Mutating a minibinder against an AhpC/TSA family protein

The target is an AhpC/TSA family protein from Candidatus Dojkabacteria.

Target sequence: MPLLNTQNQSLGFIAKDFMLSSSLGDFFLLSDFLNKQALLIVFISQSDANSLVFWPYLIDLYEKYSSDLNLIAVNSNDPIKSPSDHIDSLRKFTLENSLKFPYLVDSDQTCALSYNAQYNPENFLFRIKQTRAELFFKGNAVDNIPEPFNSQVHYLRNEIDQLLSGKEPINKKQNITGTRIVWK

Starting binder sequence: SLYEEYERAQEENRKEFLAKIAVLKAQYLSGQIPLEVPEKEFREYMQKSDEIEKYYAALEAAQ

Co-folded model of the target and the binder:
């Protein structure tokens, strides 16, 4: 049934509403990010090697696409079990790197649960149609996970290019390589 | 259609919530209130959105 398909994370899934505080103390809604052609939501931490090597790649990606794409980074790790993911550390990282996109804090982990996110990093690319964000791609960003800039294939960038050209996703299979979110 | 009714109901709920948030943000920017995260308003919005989805899913299943 079309109305009940919103729990499925495959292609066609509609982004779930959220309201999250940022690393800088502001709050943001999903509706704040529906004003461009694409929305990229990335679950990503300050504590695991997969996230740490991906951060420079993600920052560089945003610089290329920012005129057509909104980007949100989300930290869903439990800061008690993972102290490097405490909001003070996220604020410091945000300021030191002059991030041009929000780093949101999913304190009760309901955002991660509603998107069925399981890993850091985990990429969710949405196509914006009016007031809705439809899942376009979910998967690894690159083929060389430990060294993203040295990749032969840049899956996420290729999919963003398809989206911005009005085309369908290239790869309908979703492979995810990452570190599990640290649950409460 | 039933789908059109569902979308209209969700859009009305969303517009009502966003109007409340816009008022709160304007009051914050003018100095009338401190910046506070409107968790109650968001929770109420999400609860009503869930009720709308359940209502129309039940109607669709009955057809």
């Amino acid at each position: 049934m079309p109305l009940l398909n919103t729990q499925n994370q495959s292609l066609g899934f509609i982004a779930k509403d959220f309201m999250l505080s940022s690393s800088l103390g502001d709050f943001f809604l999903l509706s704040d990010f529906l004003n461009k052609q694409a929305l990229l939501i990335v679950f990503i931490s300050q504590s695991d090697a997969n996230s740490l090597v991906f951060w420079p790649y993600l920052i560089d990606l945003y610089e290329k696409y920012s005129s057509d794409l909104n980007l949100i980074a989300v930290n869903s790790n439990d800061p008690i079990k993972s102290p490097s993911d405490h909001i003070d550390s996220l604020r410091k990282f945000t300021l030191e790197n002059s991030l041009k996109f929000p780093y949101l804090v999913d304190s009760d982990q309901t955002c991660a649960l509603s998107y069925n996110a399981q890993y850091n990093p985990e990429n969710f690319l949405f196509r914006i149609k009016q007031t809705r964000a439809e899942l376009f791609f979910k998967g690894n960003a690159v083929d060389n996970i430990p060294e993203p800039f040295n990749s032969q294939v840049h899956y996420l960038r290729n999919e963003i290019d398809q989206l911005l050209s009005g085309k369908e996703p290239i790869n309908k299979k979703q492979n995810i390589t990452g570190t599990r979110i640290v649950w409460k | 259609s039933l789908y059109e009714e569902y979308e209209r109901a969700q859009e009305e709920n969303r517009k009502e919530f966003l109007a409340k948030i816009a008022v709160l943000k304007a009051q914050y920017l003018s100095g009338q209130i401190p910046l506070e995260v409107p968790e109650k308003e968001f929770r109420e919005y999400m609860q009503k959105s869930d009720e709308i989805e359940k209502y129309y899913a039940a109607l669709e299943a009955a057809q």

Every structure and outcome here reflects how a prediction model sees the interface, and none comes from an experiment.

1. The first variant carries Y3F, near the start of the binder's first helix, where the tyrosine donates or accepts a hydrogen bond in a contact with target R132. It ranks about the same as the starting design, which is kept. The phenylalanine gives up that bond and rests against target L3, so a nonpolar contact may be making up for a polar one.

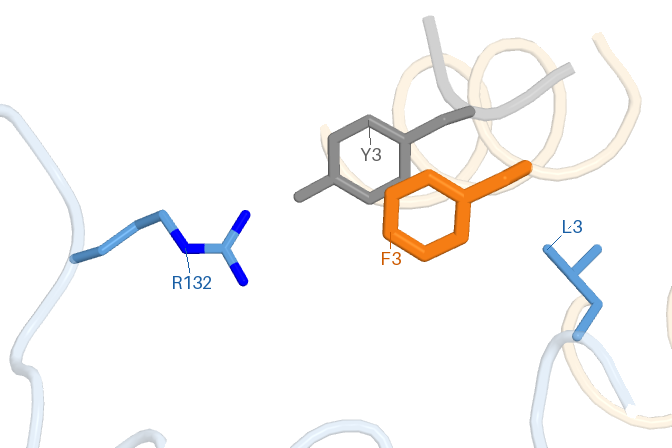
Binder mutation Y3F is shown with the old side chain in gray, the new one in orange, and target L3 and R132 in blue. Dashes in these pictures mark polar contacts in a single prediction; some don't hold up in repeat predictions, and the text doesn't count them.

2. K25H replaces a lysine farther along the first helix that lies against target F27. The calculation disfavors the change, and K25 stays. The model cannot place this variant reliably, so its contacts are unknown. Possibly the short, stiff histidine cannot follow the target's surface as a long, flexible, positively charged side chain can.

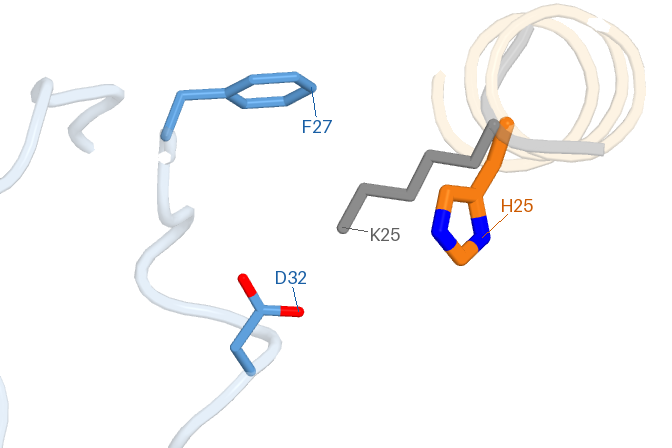
The K25H variant is laid onto the earlier design's pose, beside target F27 and D32.

3. E11P puts a proline into the first helix, at a glutamate that has no consistent contact with the target. The variant ranks far worse and is dropped, with no trustworthy bound arrangement to inspect. Proline lacks the backbone amide hydrogen that a helix uses for its internal hydrogen bonds, so the likely problem is distortion of the binder itself.

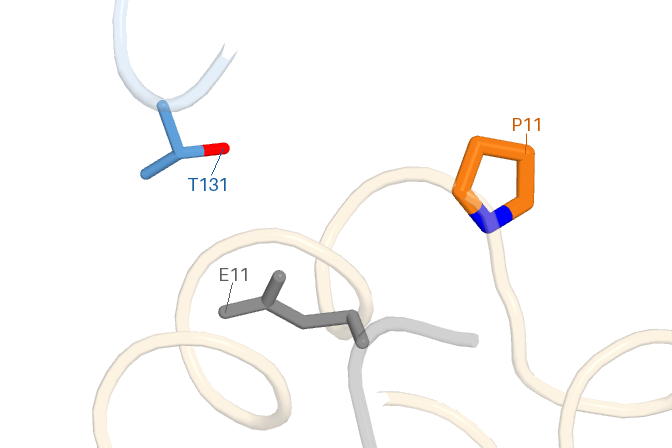
The E11P variant is overlaid on the earlier design's pose, with target T131 drawn.

4. In the binder's second helix, L35Y replaces a leucine that sits against target F27. This variant ranks better and becomes the best design so far. The tyrosine keeps the F27 contact and adds a hydrogen bond to the backbone of target G25, while binder Y3 gains a contact with target L4. Tyrosine plausibly suits this spot because its ring can meet an aromatic neighbor while its hydroxyl reaches the backbone of a target strand.

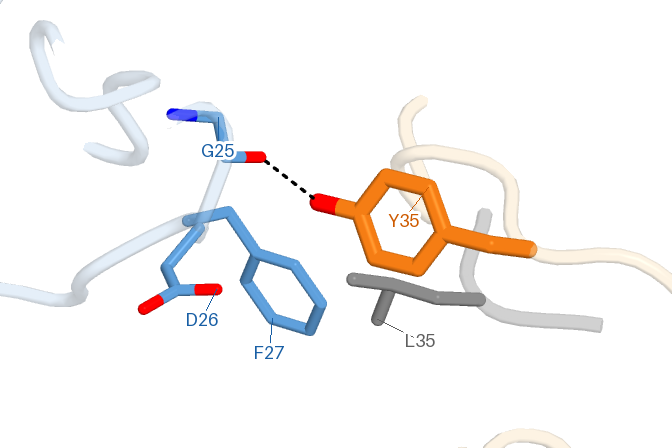
Binder mutation L35Y is shown with target G25, D26 and F27.

5. With Y35 in place, E11D and Y28F are made together in the first helix. Binder E11 now just grazes target T131, and binder Y28 only brushes target F27. The pair is favored by the calculation, and both mutations are carried forward. Binder F28 settles against target F27, D11 has no lasting partner, and binder Y3 loses its contact with target L4. Removing the hydroxyl may let the two rings fit more closely, but neither mutation is tested alone, so the credit cannot be assigned.

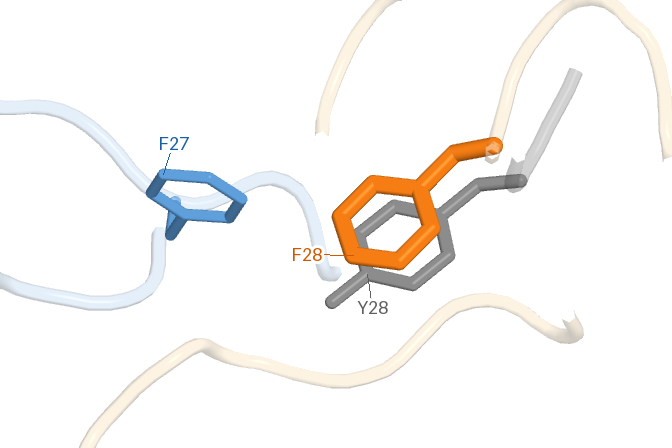
Binder mutation Y28F is shown next to target F27.

6. K25R changes a lysine that, in the best design so far, lies along target F27 and forms a salt bridge with target D32. The variant ranks far better and takes over as the best design so far. Arginine keeps both interactions. Elsewhere, binder L29 meets target D26 and binder Y35 meets target M19, while Y35 loses its hydrogen bonds to the backbone of target G25 and F27, and binder L18 leaves target S31. The broad, flat guanidinium group may serve an aromatic ring and a carboxylate better than lysine's amine does, though the contacts alone do not explain so large a gain.

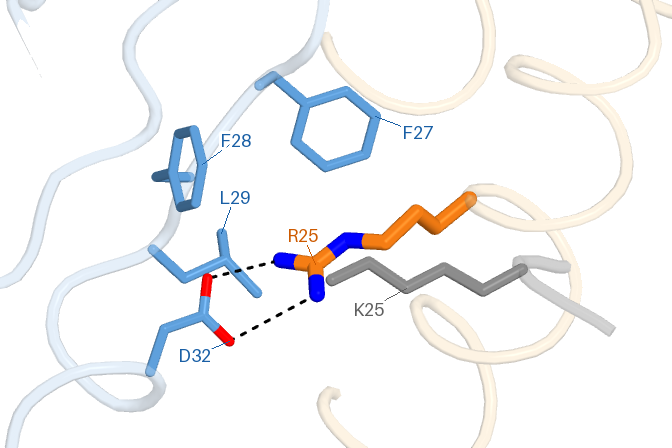
Binder mutation K25R is shown among target F27, F28, L29 and D32.

7. F28Y restores the tyrosine where binder F28 contacts target F27, and P38L replaces a second-helix proline nestled against target M19 and F27. Together they are expected to hurt a great deal, and neither is kept. Both new residues retain the old partners. Binder Y6 gains target L3 and binder E39 gains target M19, but binder F17, I21 and L29 lose their respective contacts with target L29, F27 and D26. This suggests a poorer seating of the first helix, though this variant cannot show which mutation is responsible.

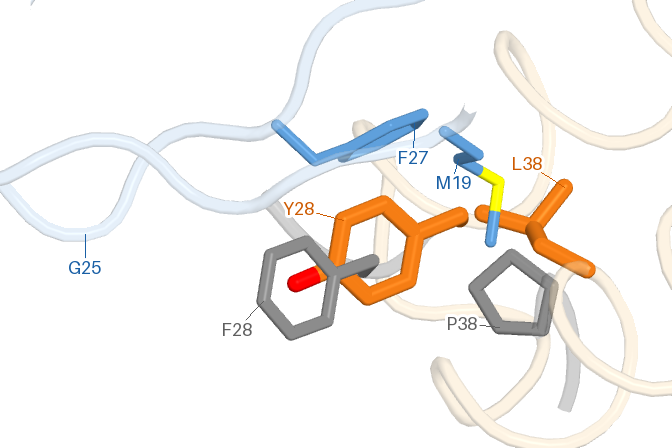
Binder mutations P38L and F28Y are shown with target M19, G25 and F27.

8. P38L is now made alone, at the same proline that touches target M19 and F27. It ranks far worse than the best design so far, so this mutation is damaging even without F28Y, and P38 stays. Leucine still reaches both target residues, binder E39 meets target M19, and binder D11 forms a salt bridge with target R132. However, binder I21 again parts from target F27, and binder L29 from target D26. The compact proline probably allows a close approach that the larger leucine obstructs.

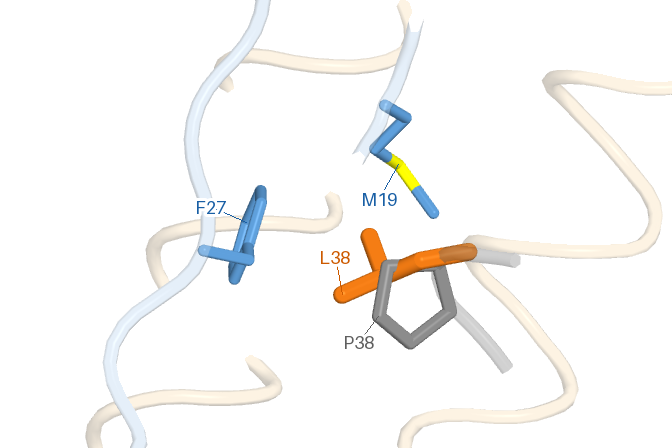
Binder mutation P38L is shown with target M19 and F27.

9. Q32E adds a negative charge in the loop between the binder's helices, where the glutamine has no regular partner on the target. The ranking is essentially unchanged, and the mutation is not adopted. The glutamate also stays clear of the target, which probably explains why its charge matters so little.

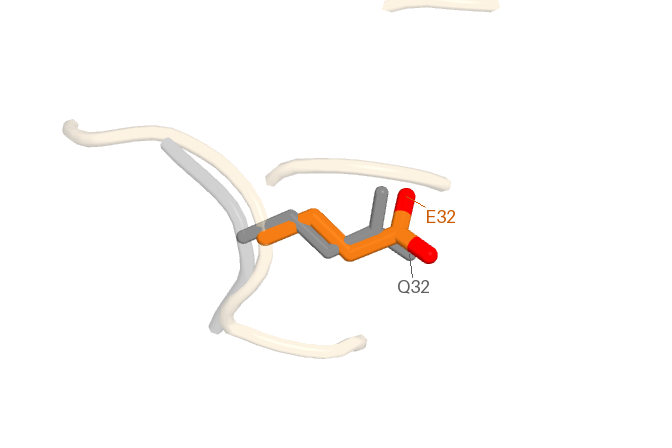
Binder mutation Q32E is shown, with no target residue near enough to draw.

10. A19K and Q47K place a lysine in each helix, at positions where neither original residue steadily engages the target. The calculation neither favors nor disfavors the pair, so the best design so far stands. Neither lysine finds a partner, suggesting that extra positive charge does little when it sits away from the interface.

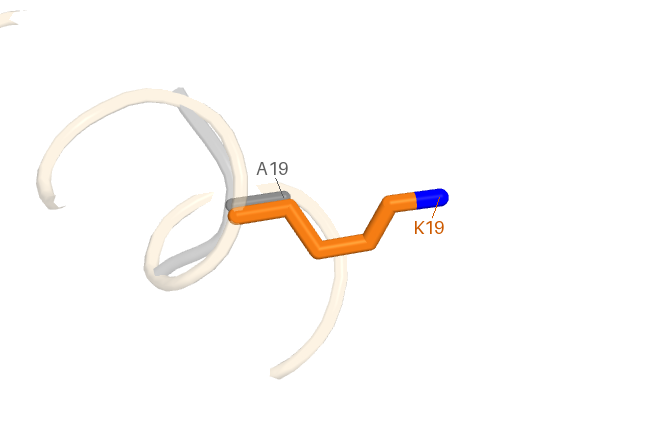
Binder mutation A19K is shown, with no target residue within drawing range.

11. S30N exchanges one small polar residue for another near the end of the first helix, where the serine makes no persistent target contact. The variant ranks about level with the best design so far and is set aside. Asparagine does not engage the target either, and the helix end appears to tolerate both.

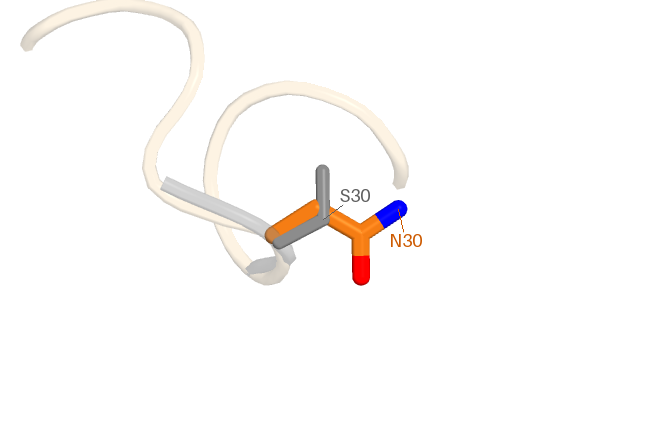
Binder mutation S30N appears alone, as no target residue lies close by.

12. F42D replaces a second-helix phenylalanine whose ring lies across target D17, F18 and M19. The calculation strongly disfavors it, and F42 is retained. No dependable placement of the binder emerges, so the reason must be inferred from the earlier structure. Aspartate removes a large nonpolar surface and would bring a negative charge close to target D17, and either effect could be costly.

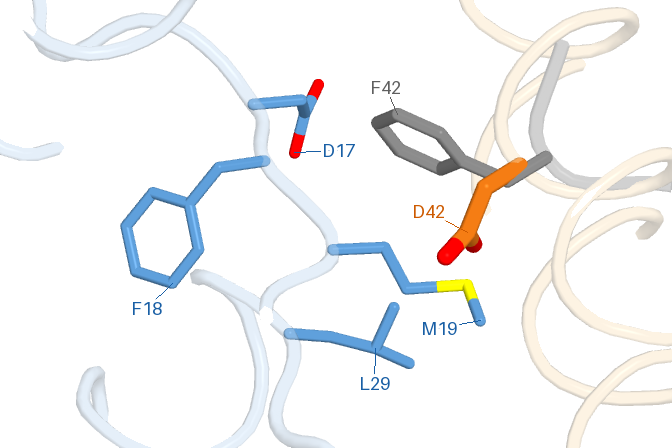
The F42D variant is laid onto the earlier design's pose, with target D17, F18, M19 and L29.

13. Y35R puts an arginine in place of the binder tyrosine that rests on target M19 and F27. This variant ranks far worse and is discarded. The binder shifts on the target, and R35 forms a salt bridge with target D17 instead of making the former contacts. Leucine and tyrosine both sit against target F27 from this position, so a charged group is probably a poor match for that part of the nonpolar patch. A new salt bridge need not repay the packing it displaces.

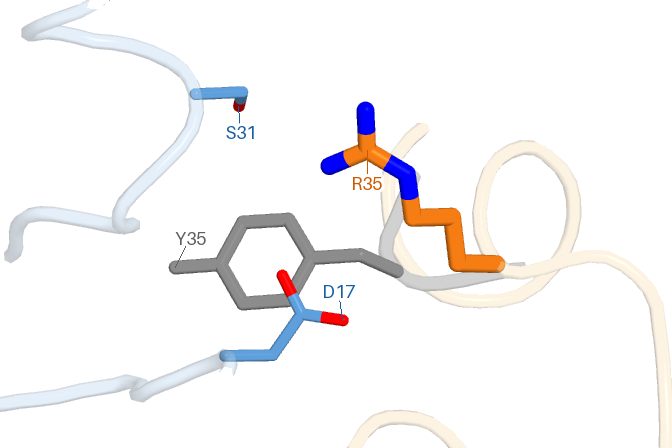
Binder mutation Y35R is shown with the old binder laid onto the new pose, near target D17 and S31.

14. P38L is combined with A57L, toward the end of the second helix. The proline contacts target M19 and F27, while the alanine only skims target L4. The combination is expected to hurt badly and is not carried forward. Binder L57 reaches target L3 and L4, L38 keeps the proline's partners, and binder Y6 and E39 gain target L3 and M19, respectively. As in the other P38L variants, binder I21 loses target F27 and binder L29 loses target D26. Added packing at the edge of the interface apparently cannot offset a disturbed center.

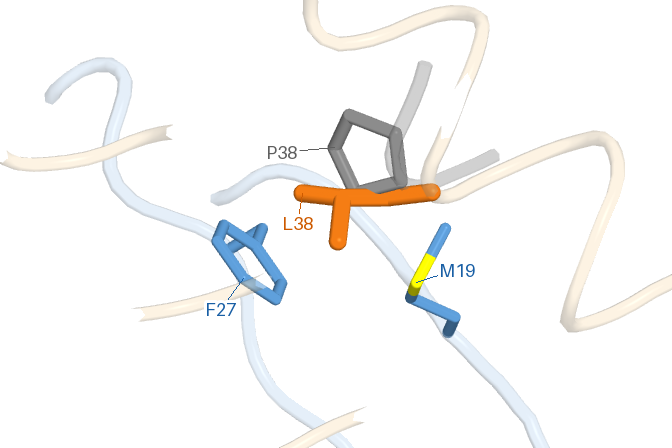
Binder mutation P38L is shown beside target M19 and F27.

15. R25Y replaces the binder arginine that lies on target F27 and pairs with target D32, while P38I replaces the proline against target M19 and F27. The variant is heavily disfavored, and both mutations are rejected. Its position on the target is too uncertain for contacts to be read. Tyrosine cannot form the salt bridge, and branched isoleucine may crowd the interface as leucine seems to, but their effects cannot be separated.

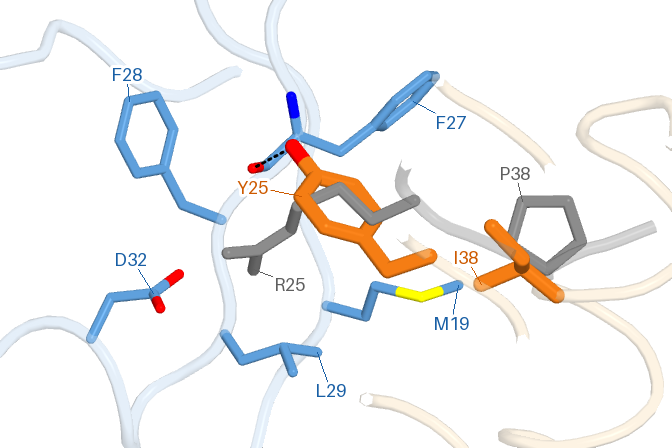
The variant with R25Y and P38I is shown with target M19, F27, F28, L29 and D32.

The best design overall is variant 6, which carries E11D, K25R, Y28F and L35Y. It ranks far better than the starting design, and its interface is predicted with confidence.

Final binder sequence: SLYEEYERAQDENRKEFLAKIAVLRAQFLSGQIPYEVPEKEFREYMQKSDEIEKYYAALEAAQ

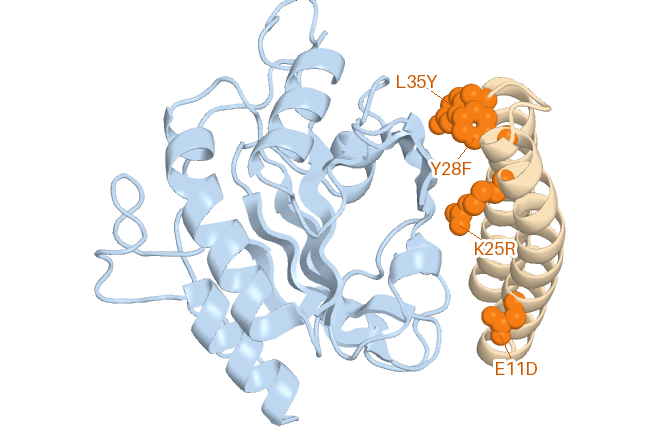
The whole final complex is shown with the target in pale blue, the binder in pale orange, and the side chains that differ from the start as orange spheres.

The predictions favor a binder that closely covers the nonpolar strand surface formed by target M19, F27 and L29. Binder I21, R25, F28, Y35 and P38 gather around target F27, binder Y35, P38 and F42 cover target M19, and binder F17 and I21 meet target L29. Acidic residues border this patch: target D32 pairs with binder R25, target D26 touches binder L29, and target D17 lies against binder F42, Y45 and M46, with a hydrogen bond to Y45. Farther out, binder Y3 and Y6 rest on target L4.

Among the side chains tried, the calculation prefers a long, positively charged arginine at binder position 25, an aromatic tyrosine at 35, a compact proline at 38 and a large nonpolar ring at 42. Phenylalanine at 28 is favored too, though only as tested together with D11. The changes expected to hurt are histidine at 25, arginine at 35, aspartate at 42, leucine or probably similar bulk at 38, and proline at 11 within the first helix. Polar substitutions away from the target, at binder positions 19, 30, 32 and 47, are predicted to make little difference.